# Designing a nanobody against a VapC toxin

The target is a bacterial VapC family toxin from a type II toxin-antitoxin system. The binding site is mostly helical, with nonpolar patches bordered by polar side chains and short loops.

Target sequence: MMLIPDTNLLVRLLTQDDPAQFEWAKAVFARESILIPTTIVLETEWVLRYAYKFDKLAIFTAFNMLFGLPNVTLSEPNRVRQAMEWSQAGLDFADSLHLAAVEQGQQFSTFDEKLLAKAKTVTNVWVSSPMDGIS

Starting nanobody, 117 residues: EVQLVESGGGLVQTGGSLRLSCTASGSIVTFSLMGWYRQVPGTQYELVAGILGRGLLYYEDSVKGRFTISRDNAKNTLYLQMNSLKPEDTGMYYCAGISVSSGRSSWGQGTQVTVSS

Folding the sequences together gives this model.
């Protein structure tokens, strides 16, 4: 049986800020086969960073442990792994996930000059600005 | 701020065993997640084993069945029992924990494990 946890279930498990809900979440993760969609991974990162003030190392330590559990599967494991690596090298996690979705022969387009510069140094993704194509 | 100090590293032959300890300067129960990382110089840090909450255990595939993570709350100590050691287990081992109250990770300074062939 495959169960898809929502973001709040992951947050209860990782923060333990509600002891009763933590115990239920722990039991679910101990008993069930778990599939975590990429959108839930993205939302969980944002919640931990913004609402709980976890620093990047804490978030990715939590993700490594959670995603490494034997009964946990990610819908896009290689994309998430790549995004975590790029984010640890300095990119925002959401940007890293977006870049990790780009396949060979595709290019990523953005107005964000800081993202362009960082992505060129951190990733092998073909990145460009719409402004480069205007001439 | 709770400090983490690793000990128990050393030189051991292939097939041997070591037990790493990570002692906290305060209460270890303040960490919602704890784990052991290792690094070979020039490589990325690798999460080797972890405890999520009080009962969910993580092990990296290459150490499953050989390493055991545990913690003793009364002694404020996290352990890593390493059996059937291989040369590829050589590296600096770090204890890390995440404090729920601060949202920050704490790391020890590491203990060296060297496995000779």
């Amino acid at each position: 049986m495959m169960l898809i946890p929502d973001t709040n279930l992951l947050v209860r498990l990782l923060t333990q800020d509600d002891p009763a809900q933590f115990e239920w979440a722990k039991a679910v993760f101990a008993r069930e086969s778990i599939l975590i969609p990429t959108t839930i991974v993205l939302e969980t990162e944002w919640v931990l960073r913004y609402a709980y003030k976890f620093d990047k190392l804490a978030i990715f330590t939590a993700f490594n442990m959670l995603f490494g559990l034997p009964n946990v599967t990610l819908s896009e494991p290689n994309r998430v792994r790549q995004a975590m690596e790029w984010s640890q090298a300095g990119l925002d996690f959401a940007d890293s996930l977006h870049l990790a979705a780009v396949e060979q022969g595709q290019q990523f387009s953005t107005f964000d000059e800081k993202l362009l510069a960082k992505a060129k140094t951190v990733t092998n993704v073909w990145v460009s600005s719409p402004m480069d194509g205007i001439s | 701020e709770v400090q983490l100090v690793e000990s128990g590293g050393g030189l051991v032959q292939t097939g041997g065993s070591l037990r790493l300890s990570c002692t906290a300067s305060g209460s270890i129960v303040t960490f919602s997640l704890m784990g052991w990382y290792r690094q070979v110089p020039g490589t990325q840090y690798e999460l080797v084993a972890g405890i999520l909450g009080r009962g969910l255990l993580y092990y990296e595939d290459s150490v499953k069945g050989r390493f055991t993570i545990s913690r003793d709350n009364a002694k404020n100590t996290l352990y890593l029992q390493m059996n059937s050691l291989k040369p590829e287990d050589t590296g600096m081992y770090y204890c890390a924990g995440i404090s729920v109250s601060s949202g920050r990770s704490s790391w020890g300074q590491g203990t060296q494990v060297t496995v000779s062939s």

Residues are numbered sequentially along each chain, not by an antibody scheme. All structures and binding changes here are computed, not measured. Each step makes one or more substitutions in the current lead, the best design so far.

## 1. Is S105V predicted to improve on the starting design?

Yes, it is an improvement. In CDR3, serine touches target L57, while valine also reaches A58. A small nonpolar side chain probably suits this helical patch better than a hydroxyl does. The variant becomes the current lead.

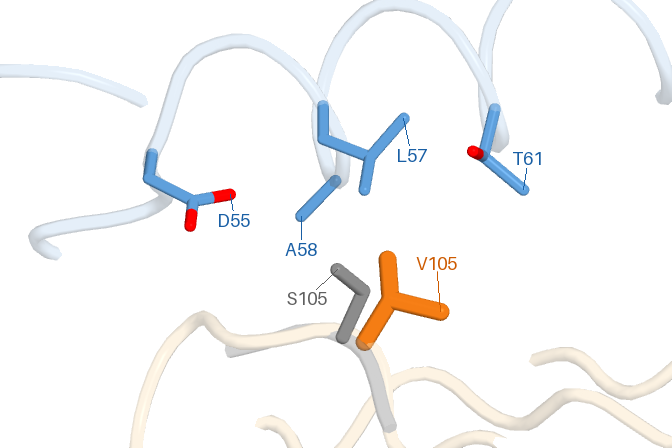
S105V is shown near target L57, A58 and T61, with the old side chain gray, the new one orange and target residues blue. Here and below, any dashes link polar atoms that lie close in one sampled model; the text counts only contacts that most of the models share.

## 2. Is binding predicted to be lost with L33Y?

Yes, it declines sharply. Tyrosine keeps this CDR1 leucine's contacts with target L14, A62 and M65, but neighboring binder S32 loses its hold on target L14, T15 and Q16. The larger ring may push the loop out of place. L33 stays.

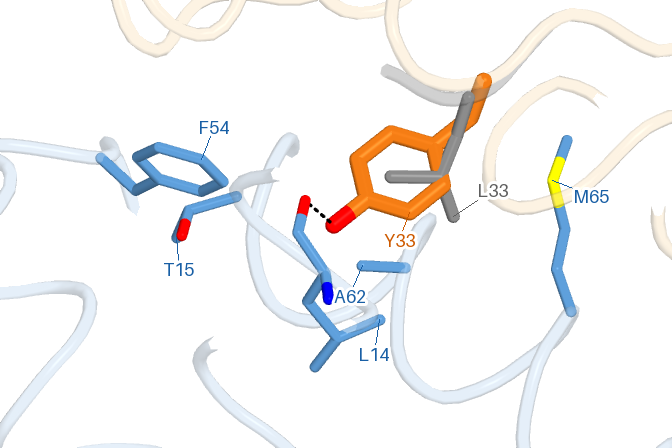
L33Y is shown with target L14, A62 and M65.

## 3. Is Y58D a predicted upgrade?

No, it is a large downgrade and is dropped. In CDR2, aspartate keeps tyrosine's contact with target G68 and adds L69, but binder Y37 loses its hydrogen bond to target T61. Placing a charge against this nonpolar surface is probably costly.

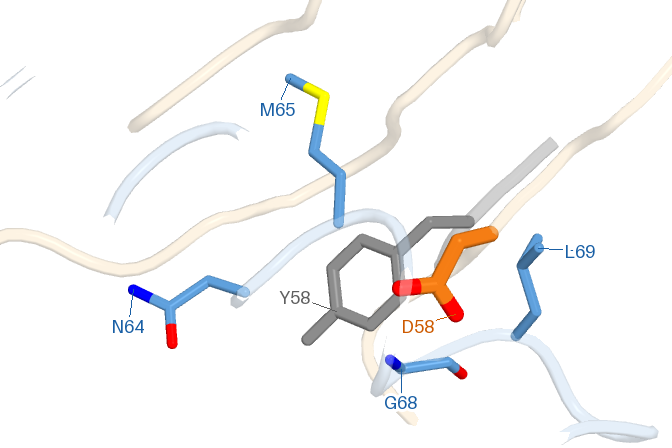
Y58D is shown with target M65, G68 and L69.

## 4. Does Y58M lose affinity in the model?

No, it gains affinity. Where tyrosine touches only target G68, methionine also lies against M65. Its flexible, nonpolar chain seems to fit this surface better than either a ring or a charge. M58 joins the current lead.

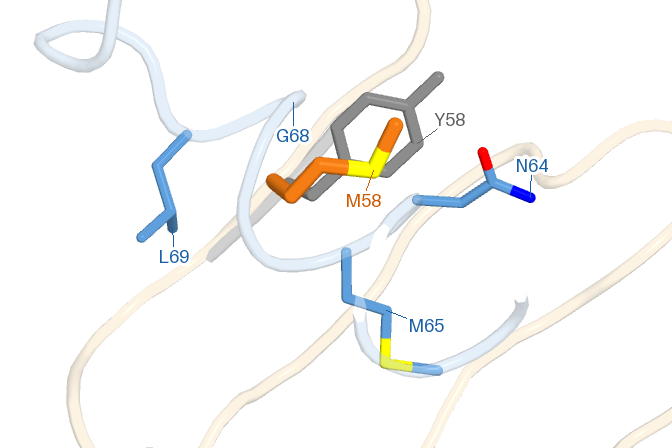
Y58M is shown with target M65, G68 and L69.

## 5. Is S32Y/I98T/V100F predicted to help, hurt or do neither?

It hurts badly and is discarded. In the current lead, S32 hydrogen-bonds to target L14 and Q16. In CDR3, I98 rests against target F54, A58, T61 and A62, and V100 against T15 and Y52. The variant cannot be placed reliably on the target, so there are no new contacts to compare, and no single substitution can be blamed.

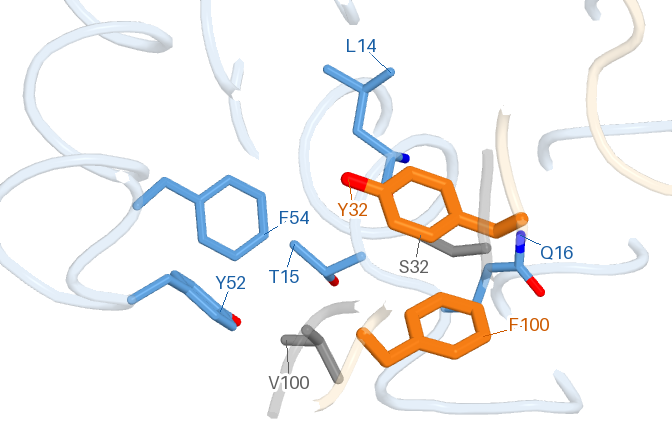
S32Y and V100F are shown with target T15, Q16 and Y52.

## 6. Is I98V expected to improve on the current lead?

No, it is on par. The shorter valine keeps target F54 and T61 but no longer reaches A58 or A62. This position appears to tolerate a little trimming of its nonpolar side chain. I98 stays.

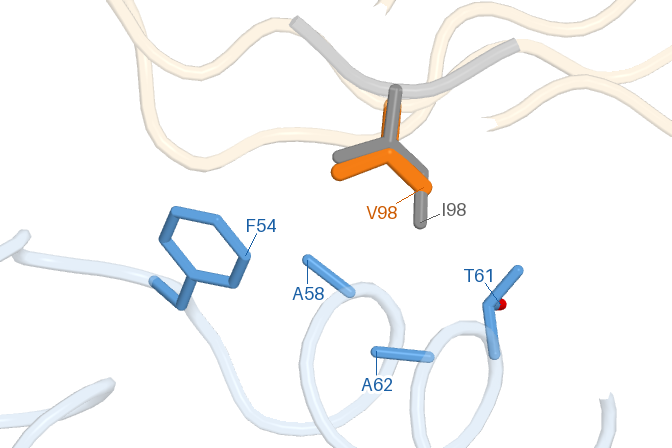
I98V is shown with target F54, A58, T61 and A62.

## 7. Does modelled binding fall with L56F/V100I/G103D?

Yes, it falls steeply. In CDR2, F56 keeps target K26, F29, A30 and L69 but loses L13. I100 trades target T15 and Y52 for D17. D103 keeps glycine's backbone hydrogen bond to target D55 and adds contact with K53, while binder R104 loses its salt bridge to D55. A new negative charge could disturb that pairing, though any of the substitutions may be responsible. None is kept.

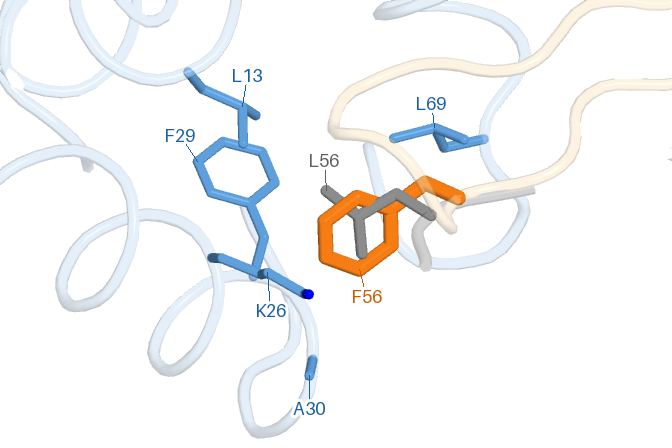
L56F is shown with target L13, K26, F29, A30 and L69.

## 8. Is S32L an upgrade in computed binding?

No, it is a sideways move. Leucine cannot make serine's hydrogen bond to the backbone of target L14, but it still touches Q16 and bonds to it through the main chain. The serine hydroxyl therefore looks dispensable. The current lead is unchanged.

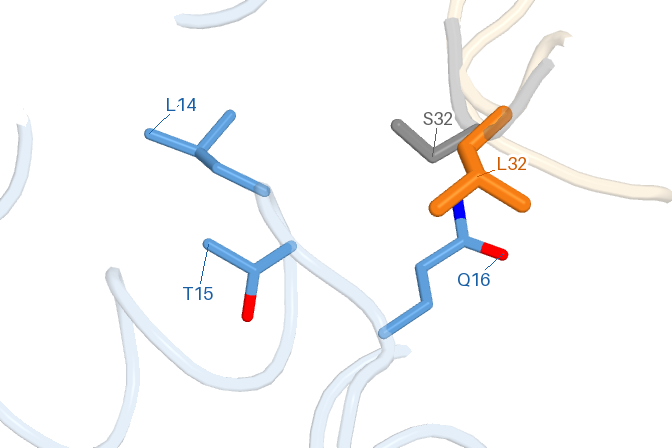
S32L is shown with target L14, T15 and Q16.

## 9. Does V100R/G103K lose predicted affinity?

No, it gains affinity. R100 gives up valine's contacts with target T15 and Y52 and hydrogen-bonds to the backbone of Q16. K103 keeps the backbone bond to target D55 and adds packing against K53 and F54. Long side chains with charged tips plausibly suit these loops, offering both carbon surface and hydrogen-bond donors. Their separate contributions are unknown, and both are carried forward.

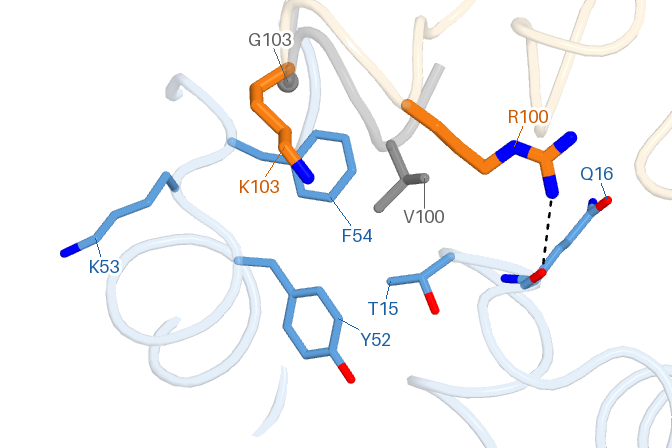
G103K and V100R are shown with target Q16, K53 and F54.

## 10. What is the prediction for R54D/L56I/S99Y: helpful, harmful or neutral?

It is very harmful. In CDR2, R54's backbone bond to target K26 gives way to a salt bridge from D54, but the new acid also sits near target E23, which has the same charge. I56 keeps target K26 and L69 while losing L13, F29 and A30. S99 only grazes target F54, and Y99 finds no stable partner. Repulsion and poorer packing are both plausible causes. The set is dropped.

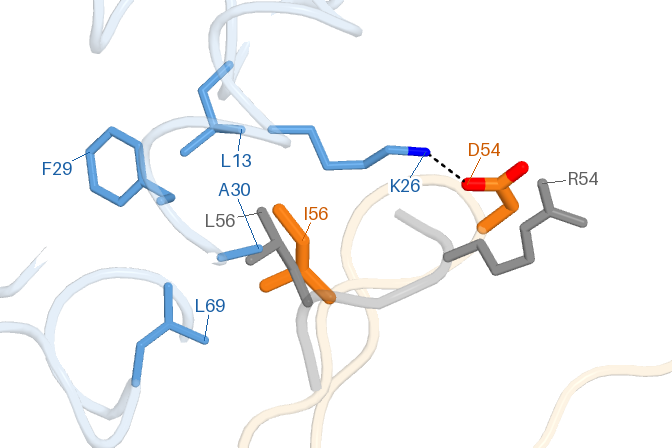
L56I and R54D are shown with target K26, F29, A30 and L69.

## 11. Is S32Y an improvement in predicted binding?

No, it is a step backward. Tyrosine keeps serine's contacts with target Q16 and adds T15, but loses the bond to L14. Leucine loses that bond without a predicted penalty, so the ring's bulk is the likelier problem. Consistent with this, binder L33 slips off target L14. S32 stays.

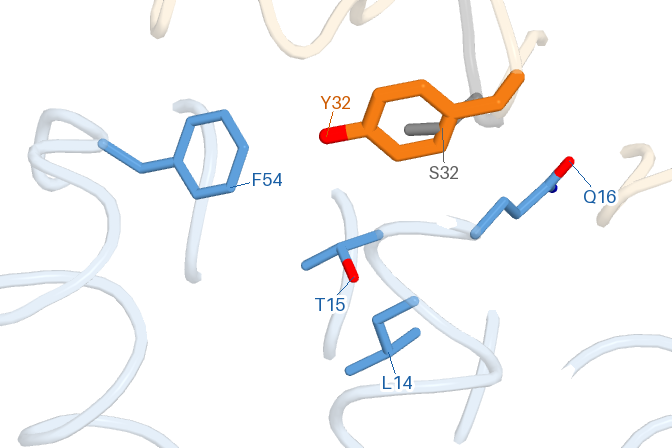
S32Y is shown with target L14, T15 and Q16.

## 12. Is modelled binding lost with T30R/L57P/S99V?

No, it is gained. Position 30 in CDR1 has no lasting target contact before or after. Binder position 57 in CDR2 only brushes target L69 and P70 either way, and position 99 loses its faint contact with target F54. Elsewhere some contacts form and others break, without clearly explaining the gain. Loop shape may matter, since proline and valine restrict the backbone. All three substitutions enter the current lead.

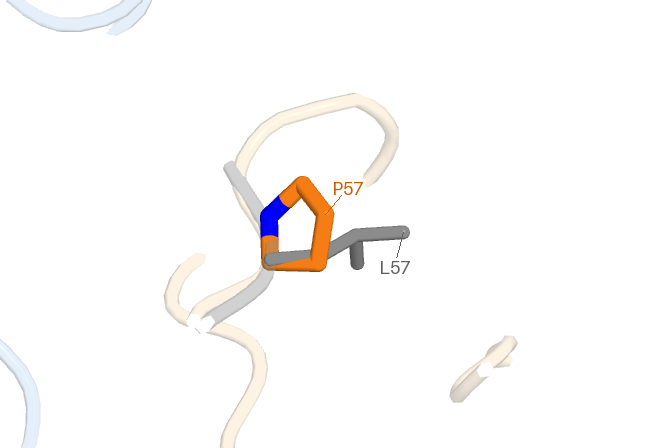
Binder substitution L57P is shown with no target residue close enough to be drawn.

## 13. Is M58L/R104M expected to be an upgrade?

No, it is a major downgrade and is discarded. In the current lead, M58 lies across target M65, G68 and L69, and R104 forms a salt bridge with target D55. The variant has no dependable binding orientation. Methionine cannot replace the charge pair, and branched leucine may fit poorly, but the two effects cannot be separated.

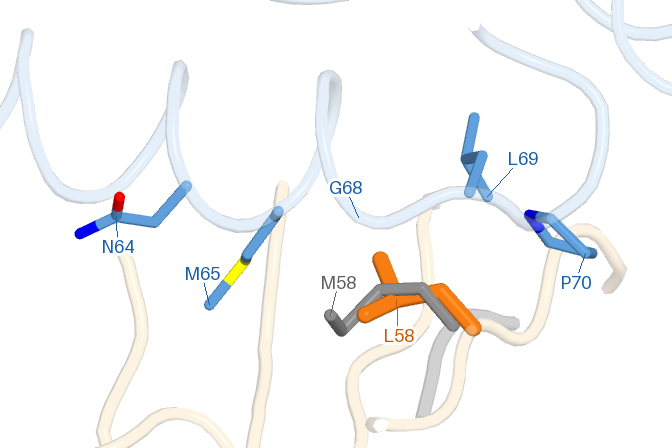
M58L is shown with target M65, G68 and L69.

## 14. Does L33T lose computed affinity?

Yes, it loses a great deal. Threonine keeps target M65 but no longer reaches L14 or A62. Together with the tyrosine result, this suggests a pocket that needs a medium-sized nonpolar side chain. L33 stays.

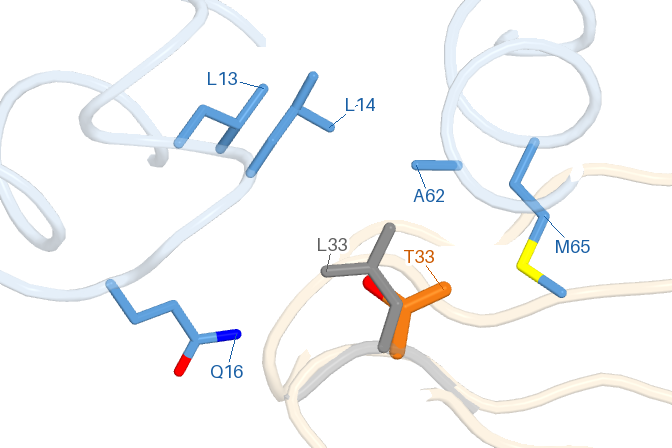
L33T is shown with target L14, A62 and M65.

## 15. In the model, does L52R/G55Y/L56Y help, hurt or make no difference?

It hurts severely and is not kept. In the current lead's CDR2, L52 nestles against target L13, M65, L66 and L69, L56 covers K26, F29, A30 and L69, and G55 makes no stable contact. The variant yields no trustworthy complex. Burying a charge, crowding the surface or losing glycine's flexibility could each contribute.

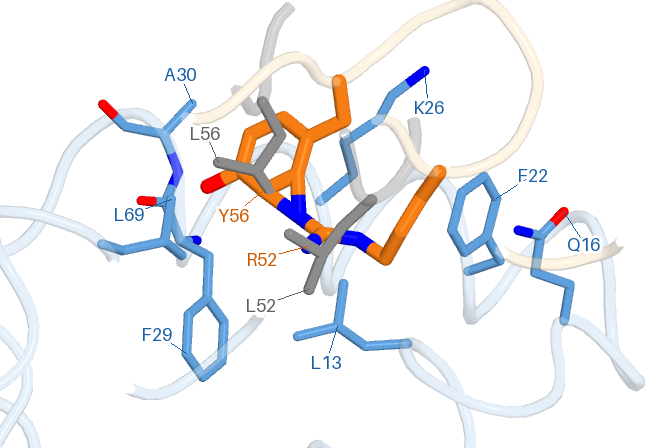
L52R and L56Y are shown with target L13, K26, F29 and L69.

## The final design

The best design comes from step 12 and carries T30R/L57P/Y58M/S99V/V100R/G103K/S105V. It is predicted to bind far better than the start, and its interface is modelled with confidence.

Final sequence: EVQLVESGGGLVQTGGSLRLSCTASGSIVRFSLMGWYRQVPGTQYELVAGILGRGLPMYEDSVKGRFTISRDNAKNTLYLQMNSLKPEDTGMYYCAGIVRSSKRVSWGQGTQVTVSS

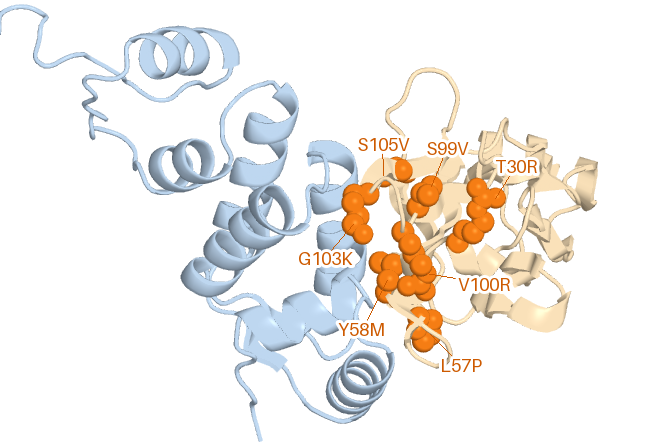
The final complex is shown with the target pale blue, the binder pale orange and the side chains that differ from the start as orange spheres.

## What this target wants from a binder

The predictions favor medium-sized nonpolar side chains over the target's helices. Binder L33, L47, L52 and M58 gather around target M65, L56 covers F29 and L69, and I98 and V105 rest near A58 and T61. Single substitutions support leucine at 33, methionine at 58, isoleucine or valine at 98, and valine at 105.

At the target's loops, they favor long, positively charged side chains: binder R100 at Q16, K103 along K53 and F54, and R104 paired with D55. This evidence comes only from combined substitutions, as does the support for binder R30, P57 and V99, which make little direct contact.

The predictions argue against tyrosine at binder 32 or 33, threonine at 33 and aspartate at 58. More tentatively, they discourage acids at 54 or 103, arginine at 52 and aromatic rings at 56.